Q: The starting design is a 65-residue minibinder: SLEEELKKLQNIKDEFEEFFEEELEKIIEKRDSLYKYNMGIYKHYKKDMLEDIAFVKRMIEKRAA

Its target is RNA polymerase II subunit Rpb5b from Hexamita inflata, possibly just one domain: MQSVQEKLVTAVGNLVDMLEYRGIDVSELAPLRALTIDDVQKELTPEYLKSLTIQLPTVAVYFAVDFARDTVTELKDTTIVVCFQKPKPSALVNKTAQVFHVDELMINITKNALVPQHERVSSKDEIKRILAQLMAEFTQLPVIFENDAMAKYIGSKSGELVRVIRKSKQAGEFVVYRAVM

Folding the sequences together gives this model.
């Protein structure tokens, strides 16, 4: 049975891996990546959790116990909130930030050999270019929902595409696209 | 071409299925608690590949019409 401190250490490490997977420069986060159980306070006070805040040019990450009570009032669509208590579905309605429960960060699914590489395609110009190359409308593509584990991992939003990259001994590298809904 | 893409997707699916069959034998042999977890991931991405194949088949049919 994992302690709250063990969950924090695992979640922070996997969170940094997730940011890196998204293509974000995480070089400044080396201290967080090196966090051990001995570095973590025995009581996860609001002040301590605030000290773990990640502020990068393209993303901000906040840690909270209860999303509804403890979250800052101005959340951007580039904001991630990691909550130690599972947020109620009603608290997630119409949110602009992406919310993870700490348990969602206990396993890095990208380390599973069955999971192919996923890349977010968010540029409107690139999406138009890809659809033209495929000679397809957005609605004709295979679908991936925002709540799909990998779509969430890479931060995809409805209206975007996901590039899935598969490797094989025979075919080399093969790319497919899915429409985010 | 779309026909080449279809063949590649079918080969990739065959390799994925073969890989999982080998992993499944290891999981069962070890009586691993991860059986349900890995089966879920397998089914999820197998379904994705079948959808990708279906998409390419629909594009081939659209071209012919």

How does the binder sit?

A: All structures and binding outcomes here come from a model, and none is an experimental measurement. The binder lays two helices against the target. On the first, Leu9 and Ile12 cover the target's Phe174, while Phe16, Phe19 and Phe20 gather around its Leu114. On the second, Asn38 hydrogen-bonds to the target's Asn112, Tyr45 rests against its Val115, Pro116 and His118, and Asp48, Glu51 and Asp52 form salt bridges with its Arg178.

Q: What happens in a mutant with F19W and Y45V?

A: Computed binding goes down. Trp19 keeps phenylalanine's contacts with the target's Ala113 and Leu114, but the short Val45 retains only Pro116, losing Val115 and His118. That lost reach may be the cost, though the two changes are not separated.

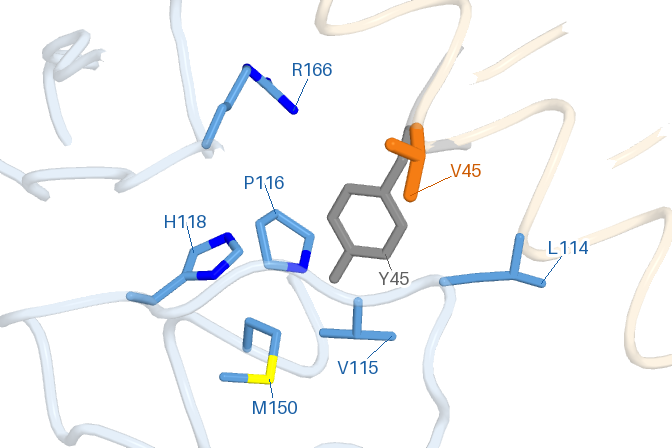
Y45V near the target's Val115, Pro116 and His118, with the old side chain gray, the new one orange and target residues blue. In every panel, a dashed line is a polar contact in that particular model; only those that persist from model to model count as bonds in the text.

Q: And E51Y?

A: It comes out behind in the prediction. Glu51 pairs with the target's Arg178, whereas tyrosine only grazes that arginine and Pro142. The ring apparently gives up a polar interaction without finding a snug fit.

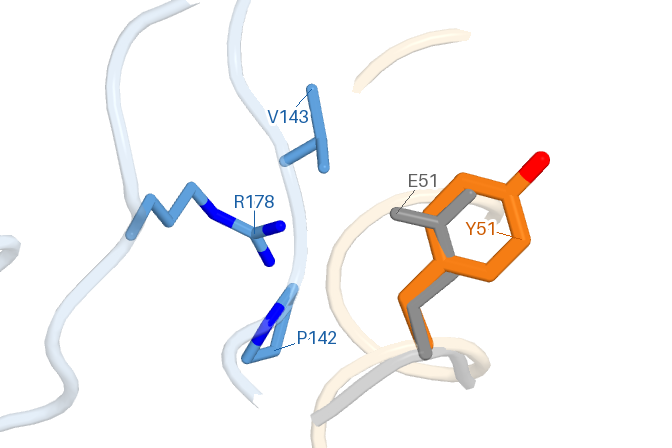
E51Y with the target's Pro142 and Arg178.

Q: What does I41L do?

A: Predicted affinity rises, and this mutant becomes the parent sequence. Leu41 keeps isoleucine's contacts with the target's Asn112 and Leu114 and adds Val115, while the binder's Asn38 now also meets Leu114. Branching farther from the backbone may fit this loop better, and leucine generally suits helices.

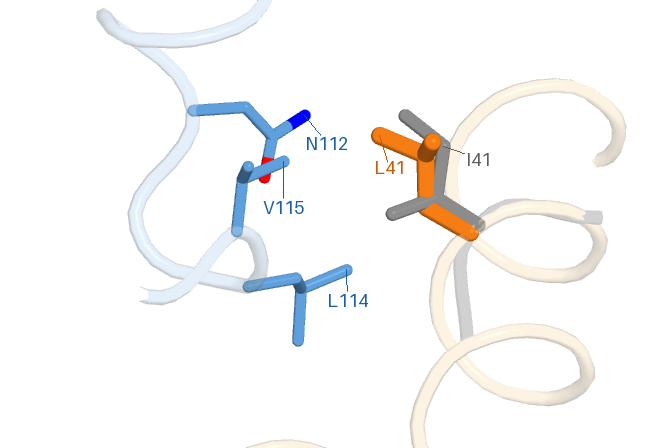
I41L with the target's Asn112, Leu114 and Val115.

Q: How about N11D, on the first helix?

A: That is a predicted loss. Asn11 hydrogen-bonds to the target's Gln170, which aspartate hardly reaches. Aspartate's side chain cannot donate a hydrogen bond as the amide can, which may explain it.

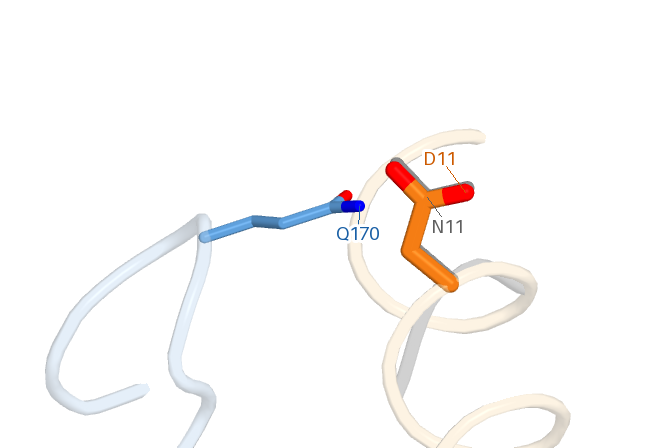
N11D with the target's Gln170.

Q: What comes of Y45H?

A: Predicted affinity falls sharply. His45 still lies against the target's Val115 and Pro116 but misses His118, and the binder's Asn38 leaves Leu114. Valine also misses His118, suggesting that tyrosine's long aromatic side chain matters here.

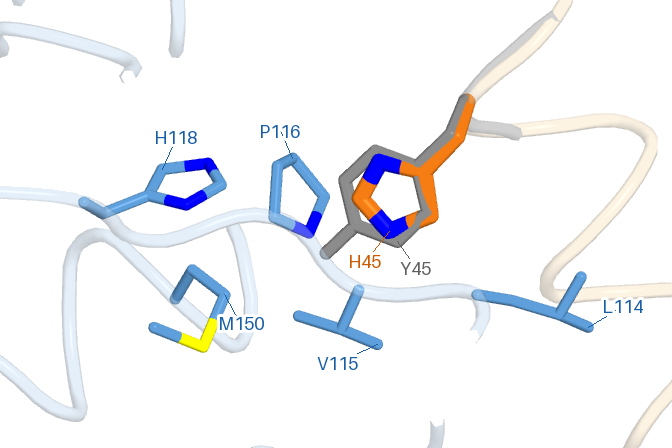
Y45H with the target's Val115, Pro116 and His118.

Q: What about K43H with D48N?

A: The pair gives a predicted gain, and both enter the parent sequence. Neither residue at binder position 43 holds a lasting target contact. Asn48 stays against the target's Arg178 and keeps the backbone hydrogen bond, but loses the salt bridge; the binder's Asp52 also loses one with Arg166. These contacts do not explain the gain, and neither change can be credited alone.

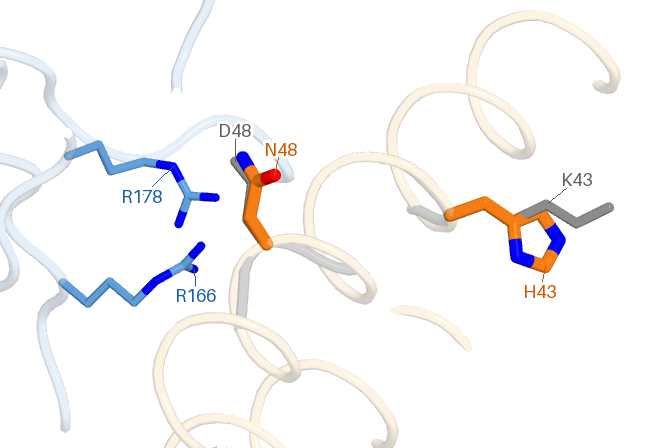
D48N and K43H, with the target's Arg166 and Arg178.

Q: And F16L with F19W?

A: Computed binding goes down steeply. Both phenylalanines touch the target's Leu114, and neither replacement stays in contact with the target. The binder's Glu5, Lys8 and Leu9 also leave Phe174. The first helix seems to shift, and new contacts along the second evidently do not compensate.

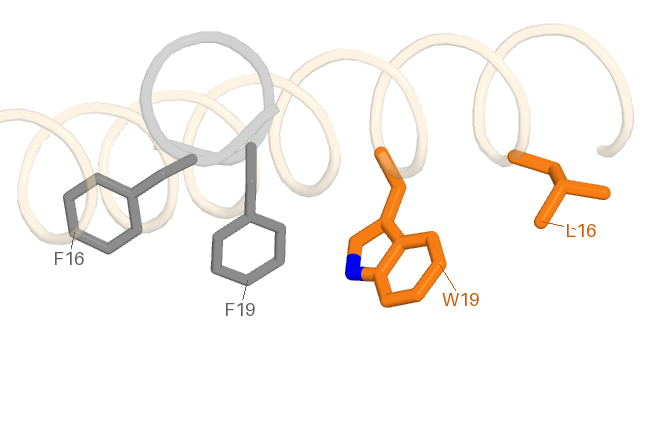
F16L and F19W, with the old binder laid onto the new pose and no target residue near enough to draw.

Q: How does a mutant with E15D and K62E fare?

A: Predicted affinity falls. Asp15 preserves glutamate's hydrogen bond to the target's Ser168 and adds contact with Gln170. Lys62 bonds to the backbone of the target's Met135, while Glu62 bonds to Gln140 instead. Both positions keep a partner, so the contacts leave the cause unclear.

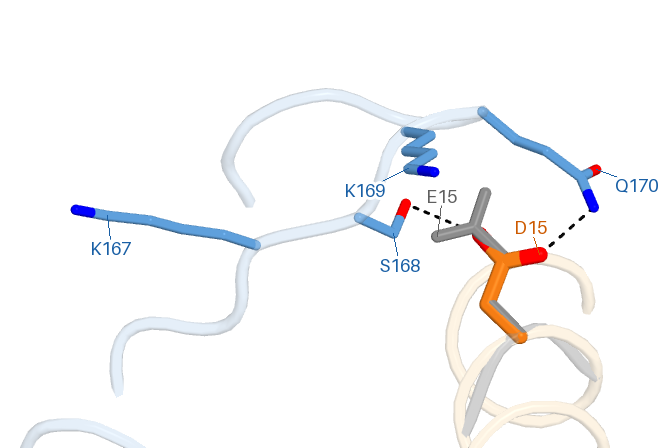
E15D with the target's Ser168 and Gln170.

Q: What does N48W bring?

A: The prediction is essentially level, so Asn48 stays. Tryptophan gives up the backbone hydrogen bond to the target's Arg178 but spreads across His118, Ile144 and Arg178. The broader contact plausibly offsets the lost bond.

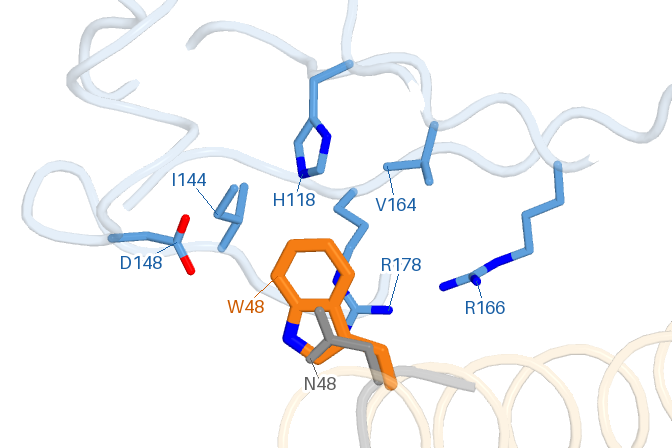
N48W with the target's His118, Ile144 and Arg178.

Q: And F19W with E51D?

A: This mutant comes out far behind in the prediction. Asp51 maintains the salt bridge to the target's Arg178, but Trp19 loses Ala113 and Leu114, and the start of the first helix again leaves Phe174. Every mutant carrying F19W has fallen behind, which makes the bulkier ring a suspect, although it never appears alone.

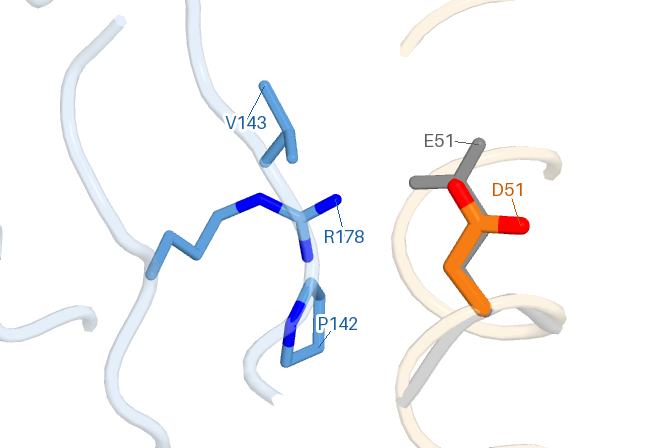
E51D with the target's Pro142 and Arg178.

Q: What about E15P with K62R?

A: Computed binding hardly moves, and the parent sequence stands. Pro15 loses the hydrogen bond to the target's Ser168, and Arg62 merely brushes Gln140 instead of bonding to Met135. The first helix sheds some other contacts, but the binder's Glu23 reaches Leu114 and its Asp52 pairs with Arg166. These may compensate, even though proline usually disturbs a helix.

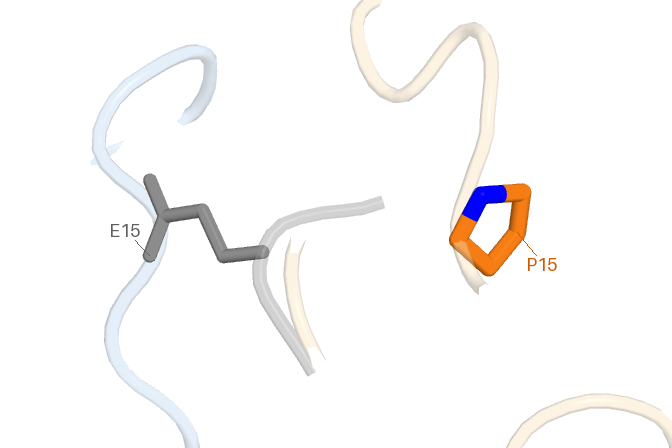
E15P, with the old binder laid onto the new pose and no target residue near enough to draw.

Q: How do N38Y and F55I do together?

A: They give a predicted loss. Tyr38 lacks asparagine's hydrogen bond to the target's Asn112. Phe55 spans the target's Ala136, Gln140, Leu141 and Pro142, while the smaller isoleucine keeps only Pro142, and the binder's Arg58 loses its bond to the Gln140 backbone. Either change could be responsible.

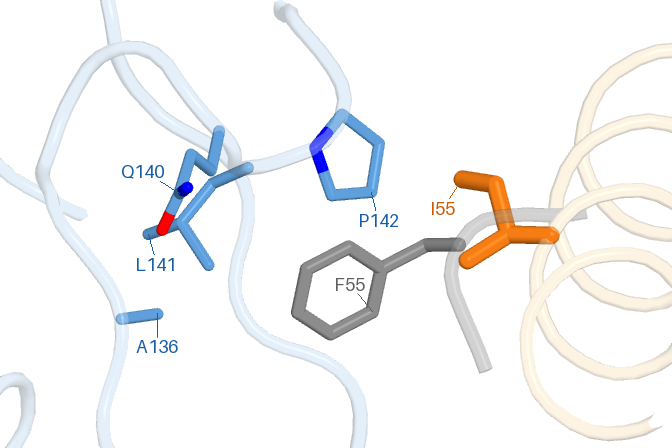
F55I with the target's Ala136, Gln140, Leu141 and Pro142.

Q: And K36E with E51Q?

A: Computed binding goes up, and the parent sequence takes both. Binder position 36 has no persistent target contact before or after. Gln51 replaces the salt bridge to the target's Arg178 with a hydrogen bond. Taken with the tyrosine and aspartate mutants, this suggests that a polar partner of glutamate's length suits the site and need not be charged, though K36E may contribute.

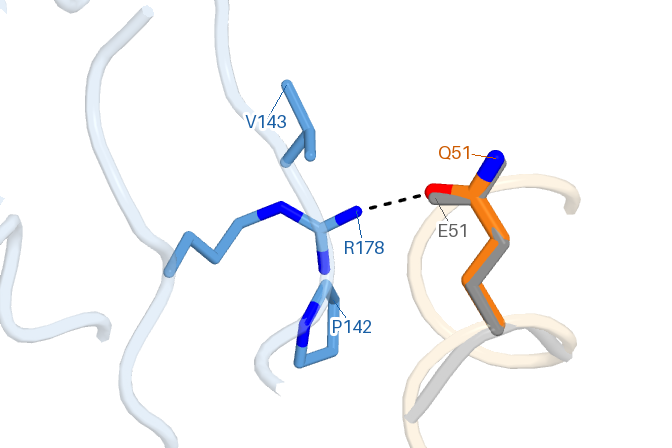
E51Q with the target's Pro142 and Arg178.

Q: What happens with E21D and E61L?

A: The mutant comes out ahead in the prediction and becomes the parent sequence. Neither position engages the target, before or after. Elsewhere, the binder's Phe16 gains the target's Arg166 and Ser168, while Glu5 and Lys8 leave Phe174 and Ile12 leaves Arg166. The effect may be an indirect resettling of the first helix, attributable to neither change alone.

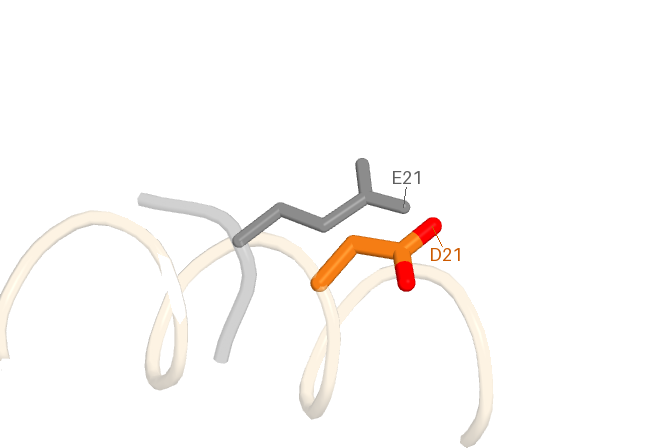
E21D, with no target residue near enough to draw.

Q: What about L34A with L41N?

A: Predicted affinity is about unchanged, so neither is kept. Leu34, in the binder's loop, only skims the target's Ile107, and alanine loses that touch. Leu41 now sits against the target's Ile109 and Asn112, which asparagine just grazes. The binder's Asn38 loses its bond to Asn112, and Tyr45 trades Pro116 for Ile109. The contacts do not clearly explain the tolerance, but leucine seems dispensable in this combination.

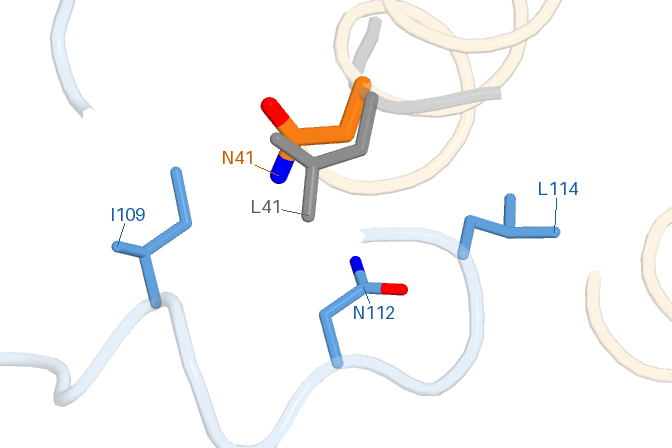
L41N with the target's Ile109, Asn112 and Leu114.

Q: And Y37T?

A: Computed binding holds steady, and Tyr37 remains. Its ring leans on the target's Ile107, which threonine scarcely reaches, so this contact probably contributes little.

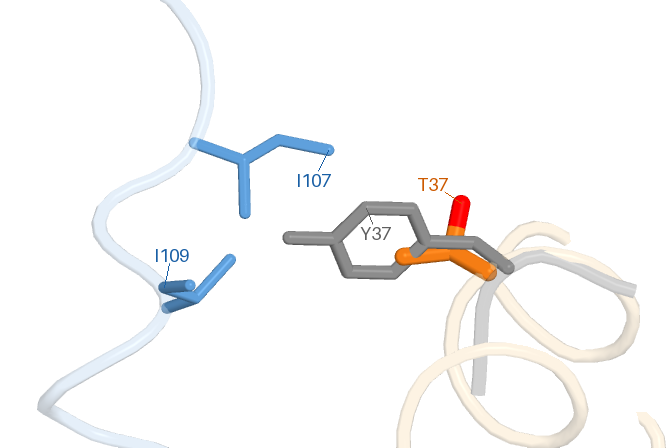
Y37T with the target's Ile107 and Ile109.

Q: What does N38I do?

A: It brings a large predicted loss. Isoleucine cannot make the side-chain hydrogen bond to the target's Asn112 and only brushes that residue and Leu114. The binder's Phe16 also leaves Arg166, Ser168 and Phe174, although earlier first-helix contacts return. Tyrosine loses the same bond, but so does the level L34A and L41N mutant, so asparagine's small, polar shape may matter as well as the bond itself.

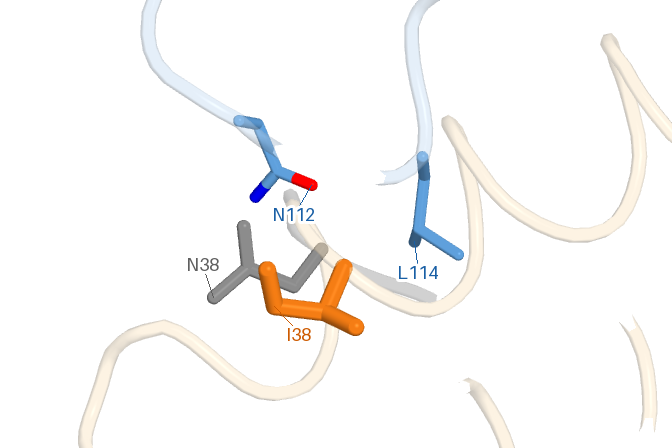
N38I with the target's Asn112 and Leu114.

Q: Which design is best overall?

A: The one carrying E21D, K36E, I41L, K43H, D48N, E51Q and E61L. It comes out far ahead of the start in the prediction, with a confidently modelled interface. Its sequence is: SLEEELKKLQNIKDEFEEFFDEELEKIIEKRDSLYEYNMGLYHHYKKNMLQDIAFVKRMILKRAA

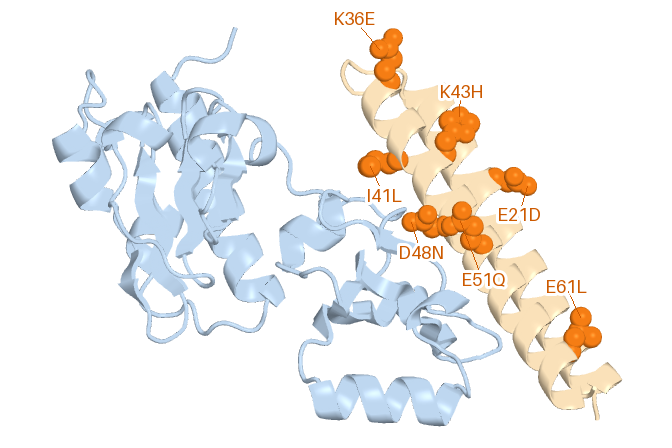
The final complex, with the target pale blue, the binder pale orange and side chains that differ from the start as orange spheres.

Q: What does this target want from a binder?

A: The predictions favor hydrophobic cover for the target's Leu114 loop and Phe174. The binder's Phe19, Phe20 and Tyr45 serve the first, and Leu9, Ile12 and Phe16 the second, while Phe55 covers the target's Leu141 and Pro142. Leucine beats isoleucine at binder position 41, though asparagine is tolerated there alongside L34A.

They also favor well-placed amides: the binder's Asn38 for the target's Asn112, and Asn11 for Gln170. Around the target's Arg178, neutral Asn48 and Gln51 do well while Asp52 keeps its salt bridge, although both amides arrive with another change. Binder positions 37 and 48 allow some variety.

The predictions argue against shrinking Tyr45, putting a bulky or hydrophobic residue at 38, and using aspartate at 11 or tyrosine at 51. Tryptophan at 19 and smaller residues at 16 or 55 also look risky, on evidence from paired changes only.